Researcher: The site on this Bacteroidota lactoylglutathione lyase mixes greasy side chains with charged and polar ones, across helices and loops. How does a 75-residue minibinder cover the greasy parts while satisfying their neighbours?

The target sequence is MKYLVCLCLASCLFFKNNQAFAQTAGSTSGGPTWLNHIALHVNDLKTTTSFYENFLQLKQIPEPFKDGLHTWFTVGEKAHLHLIQGKKRETSYDKGEHLCFSVASVEDFIARLNKANIKFENWAGKPQEYTLRTDGVKQVYFQDPDGHWIEVNDAKE

The binder starts as DDDDDEREMRILIMLLMMLLEDPGNKKMKEVVEDYIQKVSSKKTKKKGKKLLKMIKGGNPKEAEKIMEKIQKQLQ

Backbone model:
Amino acid sequence: MKYLVCLCLASCLFFKNNQAFAQTAGSTSGGPTWLNHIALHVNDLKTTTSFYENFLQLKQIPEPFKDGLHTWFTVGEKAHLHLIQGKKRETSYDKGEHLCFSVASVEDFIARLNKANIKFENWAGKPQEYTLRTDGVKQVYFQDPDGHWIEVNDAKE
Amino acid sequence: DDDDDEREMRILIMLLMMLLEDPGNKKMKEVVEDYIQKVSSKKTKKKGKKLLKMIKGGNPKEAEKIMEKIQKQLQ
């Protein structure tokens, strides 16, 4: 009698947890689109992979091609950055078209830019300065090895 | 041409500066060595081999000074 009652109670507890999980899993239908990835052509995959991994400290993740021509990074819960080895025009990237990453401290990031001798500027193009956005966010702009523009800021969200 | 040579030197110096921040990083060292082999400029390749040897051989502060001077010249 005691073991039968304990088994029933254990089954009820697992049932309740499974029902709550099933309700959560079944609550969504046809939600909005989400950002899956951004892809960049790069001239030298190893060099640019090292820039994003070692300087920007992005985390590499597995990729399906296994052909030596792709590097994937996670950049959000569901979002990736894809680097694709390819020949590309190397001039005239528009600064208004940029990746944006956030850091805890723009000042600390500026120190890292300077230590690596990476040129940076504010939005207006003034070297060695940041832009102070009207909401208090600090922004700097610089380029990856292929000349793609990057913003780094201290936005919390 | 000269613009390509300058680009190669900027990339080389950037890679070497990143290696200076973590000199024991074997993957970063391999990236630097691979890039040195790929550069088209004989001048940049020779400079890269010398600077990498200085970083590995216990002269990293002198290598850093040389690279900072090169970077100023490229501006």

Modeller: All structures and binding outcomes here are computer predictions, not measurements. The binder's first helix lies against target F51, F55, I118 and P145, and its second runs past D44, K46 and S50. Changes are always to the binder, and the partners they touch belong to the target.

Researcher: Take M17S, in the first helix, where the methionine rests against target A116.

Modeller: It brings a large predicted gain and becomes the best design so far. Serine still touches A116 and adds a hydrogen bond to target N117. A small polar side chain probably suits this close approach better than a long, greasy one.

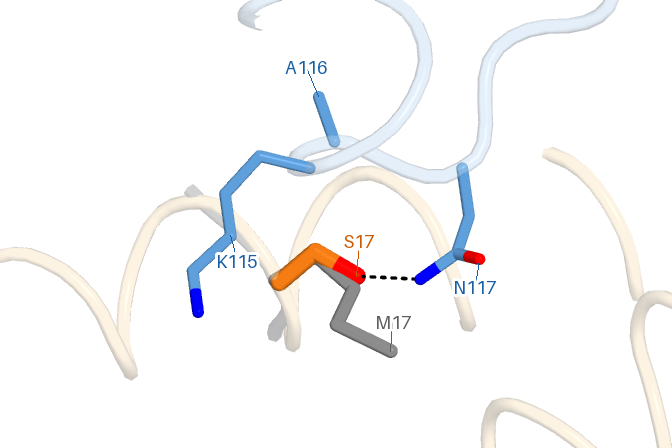
M17S beside target K115, A116 and N117, with the old side chain gray, the new one orange and target residues blue. Here and below, any dashes link polar atoms that lie close in one sampled model; the text goes by what most predictions agree on, which may be fewer bonds.

Researcher: With S17 in place, what about M18W? That methionine contacts target N54 and F55.

Modeller: Computed binding goes down sharply, so M18 stays. Tryptophan additionally reaches S50 and F51, but binder S17 loses its packing on A116, and binder V31 leaves S50. The double ring may be bulky enough to push its neighbours off the target.

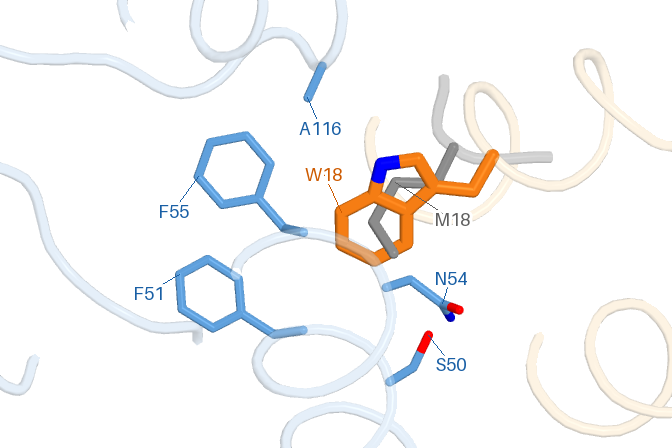
M18W with target S50, F51, N54, F55 and A116.

Researcher: In the fourth helix, M67 only grazes target N117 and E68 has no lasting partner. What do M67V and E68K do?

Modeller: Predicted binding is essentially unchanged, and neither is kept. Valine also just grazes N117 and lysine finds no steady partner, so the interface seems little affected.

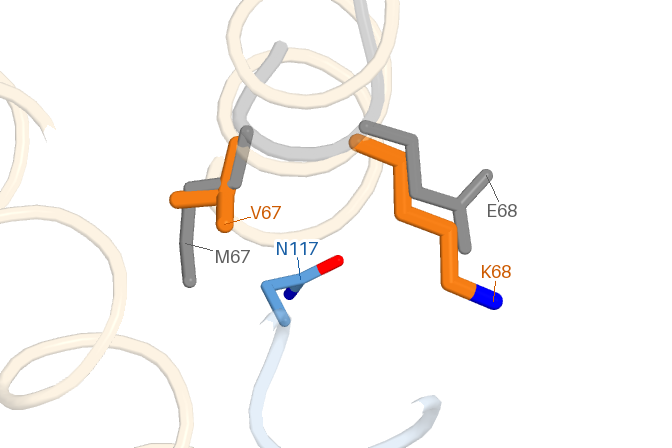
M67V and E68K with target N117.

Researcher: And E30D, at a second-helix position with no regular target contact?

Modeller: The variant performs about equally in silico, so E30 remains. Aspartate keeps the charge on a shorter side chain and likewise stays clear of the target.

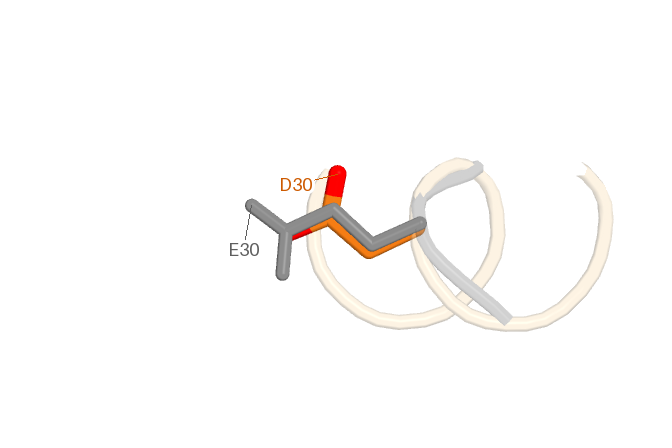
E30D, with no target residue near enough to show.

Researcher: Further along that helix, K38 forms a salt bridge with target D44. How does K38Y fare?

Modeller: It is predicted to bind much more weakly and is dropped. Tyrosine lies against D44 but offers no positive charge. The lost salt bridge is the likely cause, even though binder M14 picks up contact with P145.

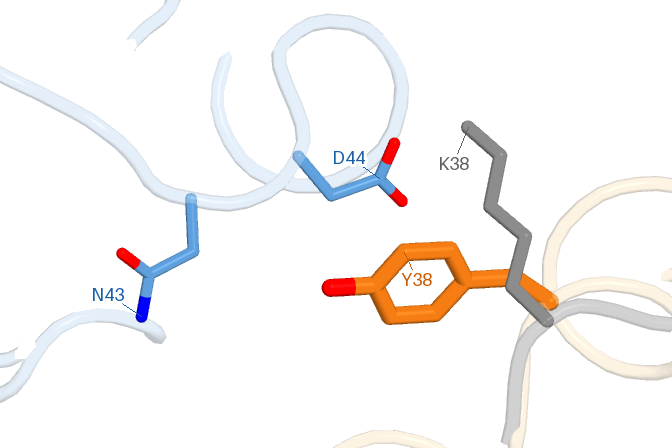
K38Y near target N43 and D44.

Researcher: Consider M14I, S17N and M28L together. M14 packs against target F51 and I118, S17 touches A116 and bonds to N117, and M28 brushes S50 and N54.

Modeller: The predicted loss is large, and all are discarded. Isoleucine keeps I118 but loses F51, asparagine keeps A116 without the N117 bond, and leucine remains marginal. Binder D34 also stops packing against K46. Any of these losses could contribute.

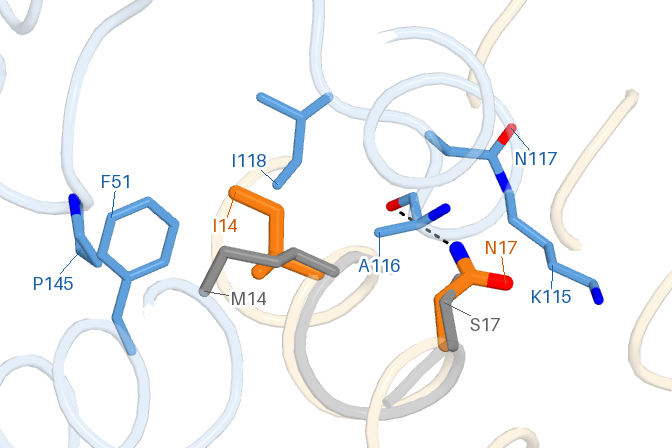
M14I and S17N with target F51, A116, N117, I118 and P145.

Researcher: What about R10E, V31D and E64Y? R10 sits near the like charge of target K119, V31 rests on S50, and E64 pairs with K115.

Modeller: Computed binding holds about level, so the best design so far stands. E10 forms a salt bridge with K119, while D31 only skims K46 and S50. Y64 gives up the salt bridge to lie against K115 and hydrogen-bond to the N114 backbone. Gains and losses may cancel.

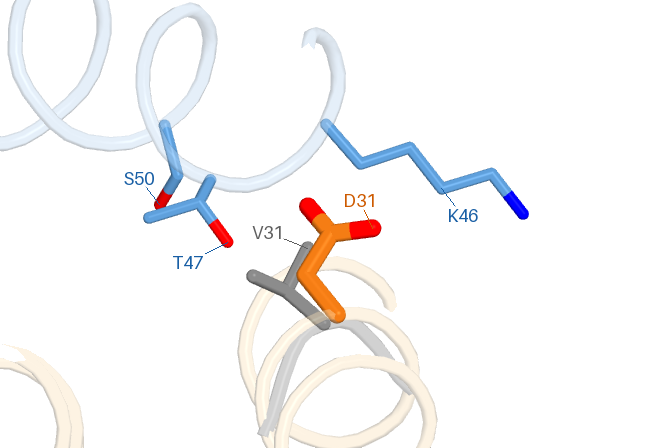
V31D beside target K46, T47 and S50.

Researcher: Suppose the changes are I11L, E21P and K38R. I11 touches target P145, E21 touches K115, and K38 has its bridge to D44.

Modeller: That variant underperforms badly in silico and is set aside. Leucine adds T47, proline still meets K115, and arginine preserves the bridge, though binder I13 loses N117. These contacts explain little. Proline lacks the backbone hydrogen that a helix uses for bonding, so it may distort the first helix, but it is not tested alone.

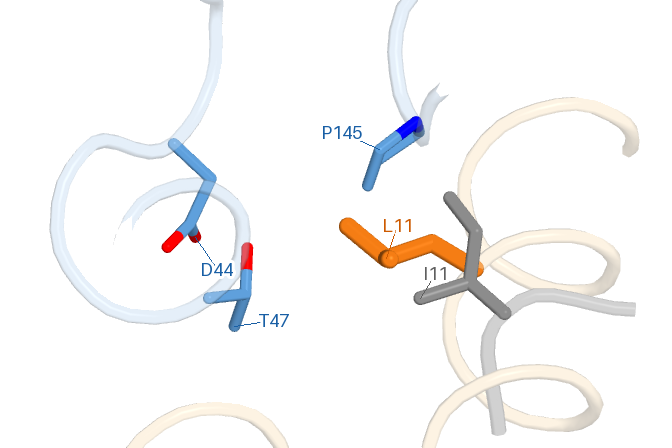
I11L with target D44, T47 and P145.

Researcher: How about R10E with M14F and L15I? R10 is near target K119, M14 lies on F51 and I118, and L15 on T47.

Modeller: Together they are predicted to impair binding severely, and none survives. E10 again bridges to K119 and F14 adds F55, but I15 hardly reaches T47. R10E already appeared in a neutral variant, so suspicion falls on the rigid ring at 14 or the altered branching at 15.

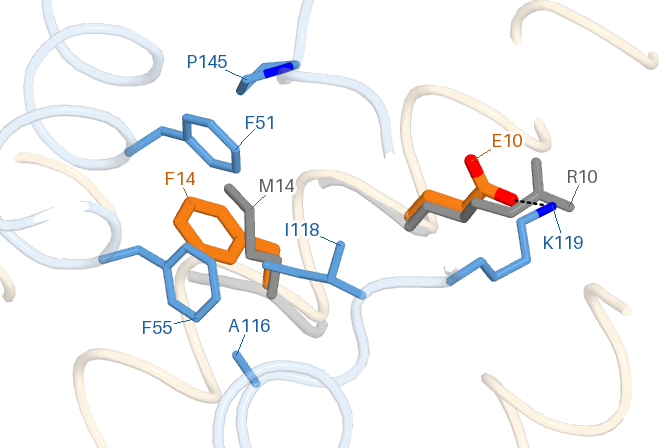
M14F and R10E with target F51, F55, I118, K119 and P145.

Researcher: Take S17M, Q37K and Q71A. S17 has target A116 and its N117 bond, Q37 has no stable partner, and Q71, in the fourth helix, leans on N117.

Modeller: Computed binding goes down, so they are not adopted. Methionine loses the hydrogen bond and only brushes K115 and A116. K37 finds no partner, and A71 still touches N117. Undoing the earlier serine change is the likeliest cause.

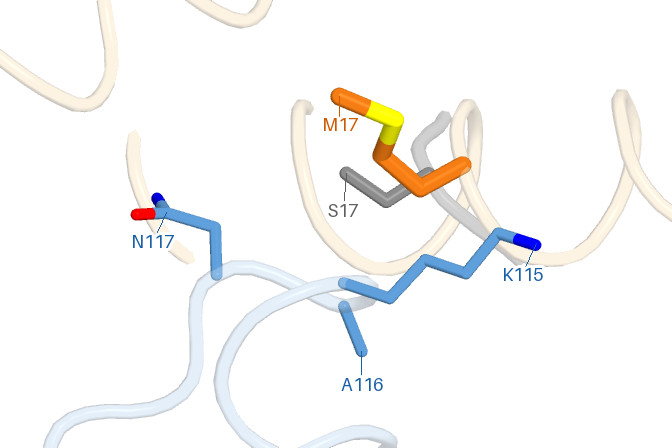
S17M near target K115, A116 and N117.

Researcher: What does S17H do alone, replacing the serine that meets target A116 and N117?

Modeller: A large predicted loss follows, and serine stays. Histidine packs against K115 and A116 and bonds to the K115 backbone, but the N117 bond disappears. Binder I13 and E21 also lose their contacts with N117 and K115. The ring probably needs more room than is available, and a different hydrogen bond does not compensate.

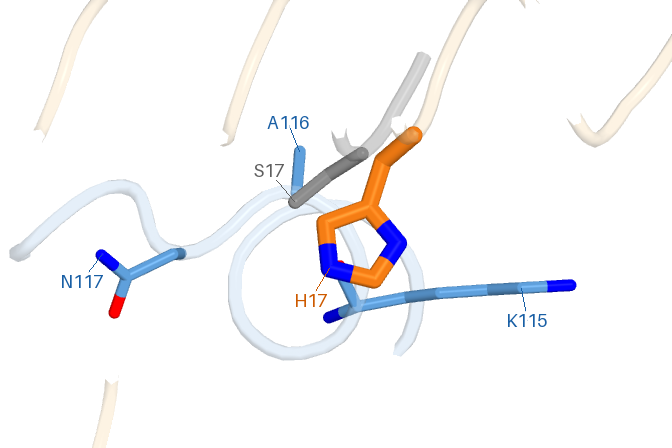
S17H with target K115, A116 and N117.

Researcher: And S17M with Q71A, leaving Q37 alone? Both original residues contact target N117, and the serine also touches A116.

Modeller: This pair also underperforms in silico and is dropped. M17 rests on A116 without bonding to N117, while A71 keeps its contact. The decline therefore does not require Q37K, and it again fits a preference for serine at 17.

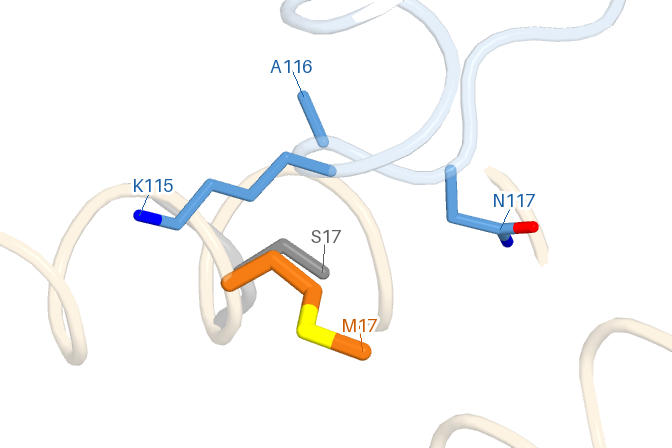
S17M beside target K115, A116 and N117.

Researcher: What of R7Y, D34E and Q71K? R7 grazes target P145, D34 lies against K46 near the like-charged D44, and Q71 touches N117.

Modeller: The variant is predicted to bind more weakly, so it is not retained. Y7 meets R89 and bonds to the P145 backbone, E34 bridges to K46, and K71 bonds to the K115 backbone while still touching N117. Binder D4 gains a bridge to R89, whereas binder I13 loses N117. With so much added, the contacts do not readily explain the decline.

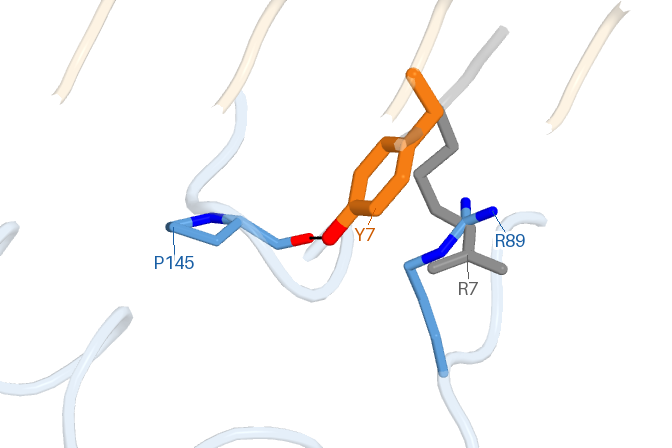
R7Y with target R89 and P145.

Researcher: Binder I13 packs against target N117, and E64 has its salt bridge to K115. What happens with I13E and E64H?

Modeller: Computed binding falls steeply, and both are rejected. E13 hydrogen-bonds to N117 while binder S17 loses its own bond there, and H64 has no steady partner. Glutamate may displace the serine's interaction. The missing K115 bridge could matter too, although the earlier variant containing E64Y lost it without a net cost.

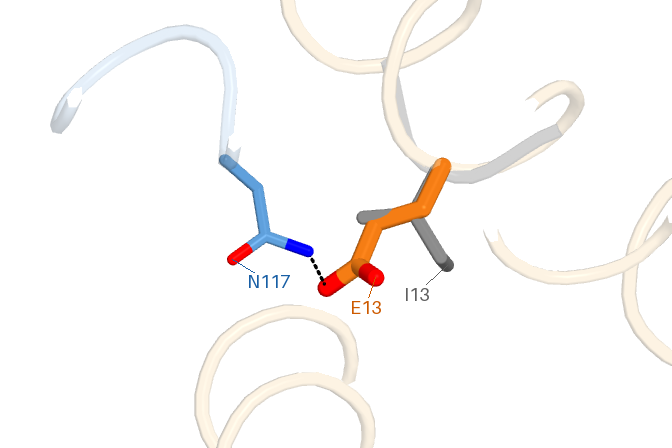
I13E beside target N117.

Researcher: Consider M18F, E68K and Q71A. M18 contacts target N54 and F55, E68 has no consistent partner, and Q71 rests on N117.

Modeller: They are predicted to improve binding, making this the best design so far. F18 nestles among F51, F55, A116 and I118, K68 bonds to the N114 backbone, and A71 keeps N117. Binder S17 adds a bond to the A116 backbone and M14 gains P145, while V31 leaves S50. A single ring plausibly fits this greasy patch where tryptophan is too large, but the variant does not isolate its contribution.

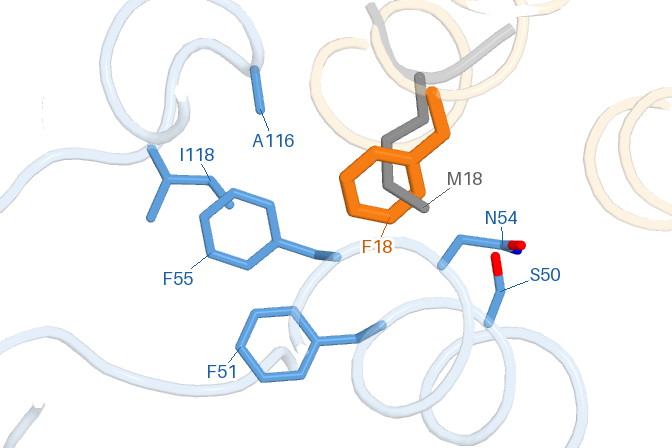
M18F with target S50, F51, N54, F55, A116 and I118.

Researcher: On that new background, what about K27S? This second-helix lysine makes no persistent target contact.

Modeller: There is no appreciable predicted change, and K27 remains. Serine makes no steady contact either, so this position seems to contribute little in this design.

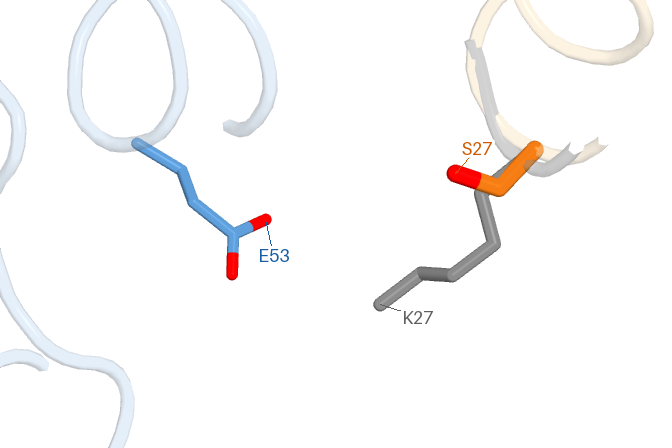
K27S near target E53.

Researcher: And M14F with S17Y? M14 now touches target F51, I118 and P145, while S17 bonds to N117 and the A116 backbone.

Modeller: Binding is predicted to be far weaker, so neither is kept. F14 gains S50 and F55 but loses P145, and Y17 lies against K115 and A116 without either hydrogen bond. Binder F18 loses F51 and A116, and E21 loses K115. The added rings probably crowd this face of the helix, though their separate effects are unknown.

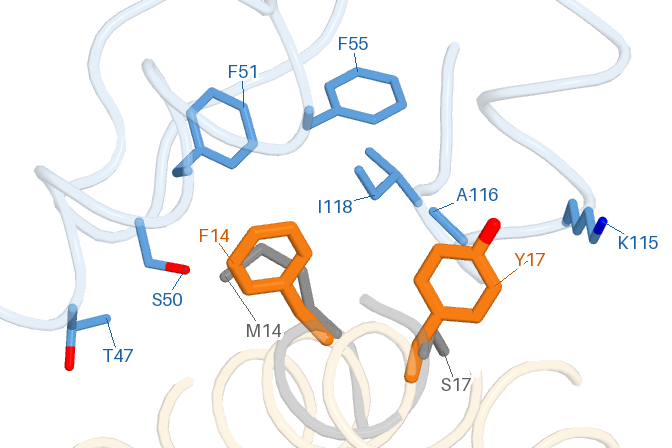
M14F and S17Y with target S50, F51, F55, K115, A116 and I118.

Researcher: What about M28Q and Q75N? M28, in the second helix, rests on target S50, and Q75, at the chain's end, has no regular partner.

Modeller: This variant outperforms the best design so far in silico, and both changes are kept. Q28 hydrogen-bonds to S50 and N54, N75 settles against K119, and binder K27 gains a salt bridge to E53. An amide plausibly suits those polar neighbours better than methionine, although either change could supply the gain.

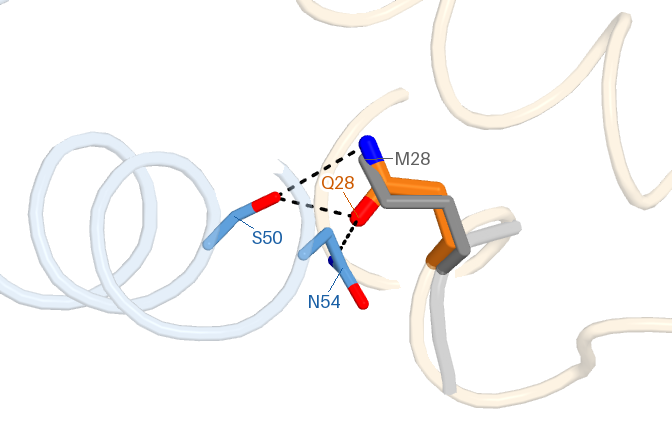
M28Q with target S50 and N54.

Researcher: Where does that leave the design?

Modeller: That variant is the overall best, carrying M17S, M18F, M28Q, E68K, Q71A and Q75N. It is predicted to bind much more tightly than the starting design, with a confidently modelled interface.

Its sequence is DDDDDEREMRILIMLLSFLLEDPGNKKQKEVVEDYIQKVSSKKTKKKGKKLLKMIKGGNPKEAEKIMKKIAKQLN

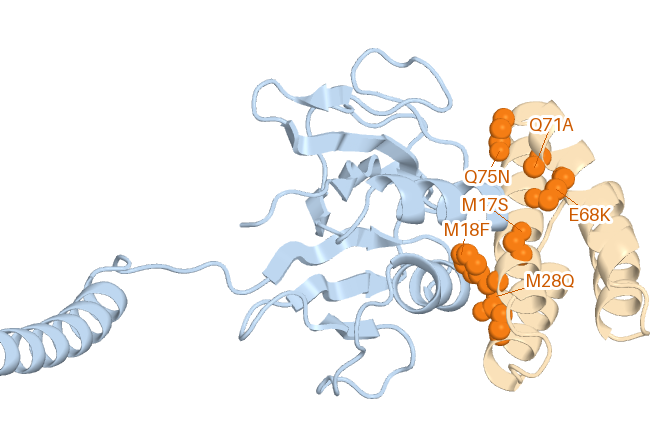
The whole final complex, with the target pale blue, the binder pale orange and side chains that differ from the start as orange spheres.

Researcher: What does this target want from a binder?

Modeller: The predictions favor a closely fitted hydrophobic centre with matched polar partners around it. Binder M14 and F18 cover target F51, F55 and I118, flanked by I11 on P145, I13 on N117 and L15 on T47. The clearest preferences are a small serine at binder position 17, bonding to target N117 and the A116 backbone, and a positive charge at 38 facing target D44. Phenylalanine at 18 and glutamine at 28, the latter bonding to target S50 and N54, are favored as parts of combined changes.

The predictions argue against tryptophan at 18, larger residues at 17 and tyrosine at 38. Replacing M14, or introducing glutamate at 13 or proline at 21, also looks risky, though those changes appear only alongside others. Extra contacts alone do not assure a predicted gain, especially when they come at the expense of existing ones.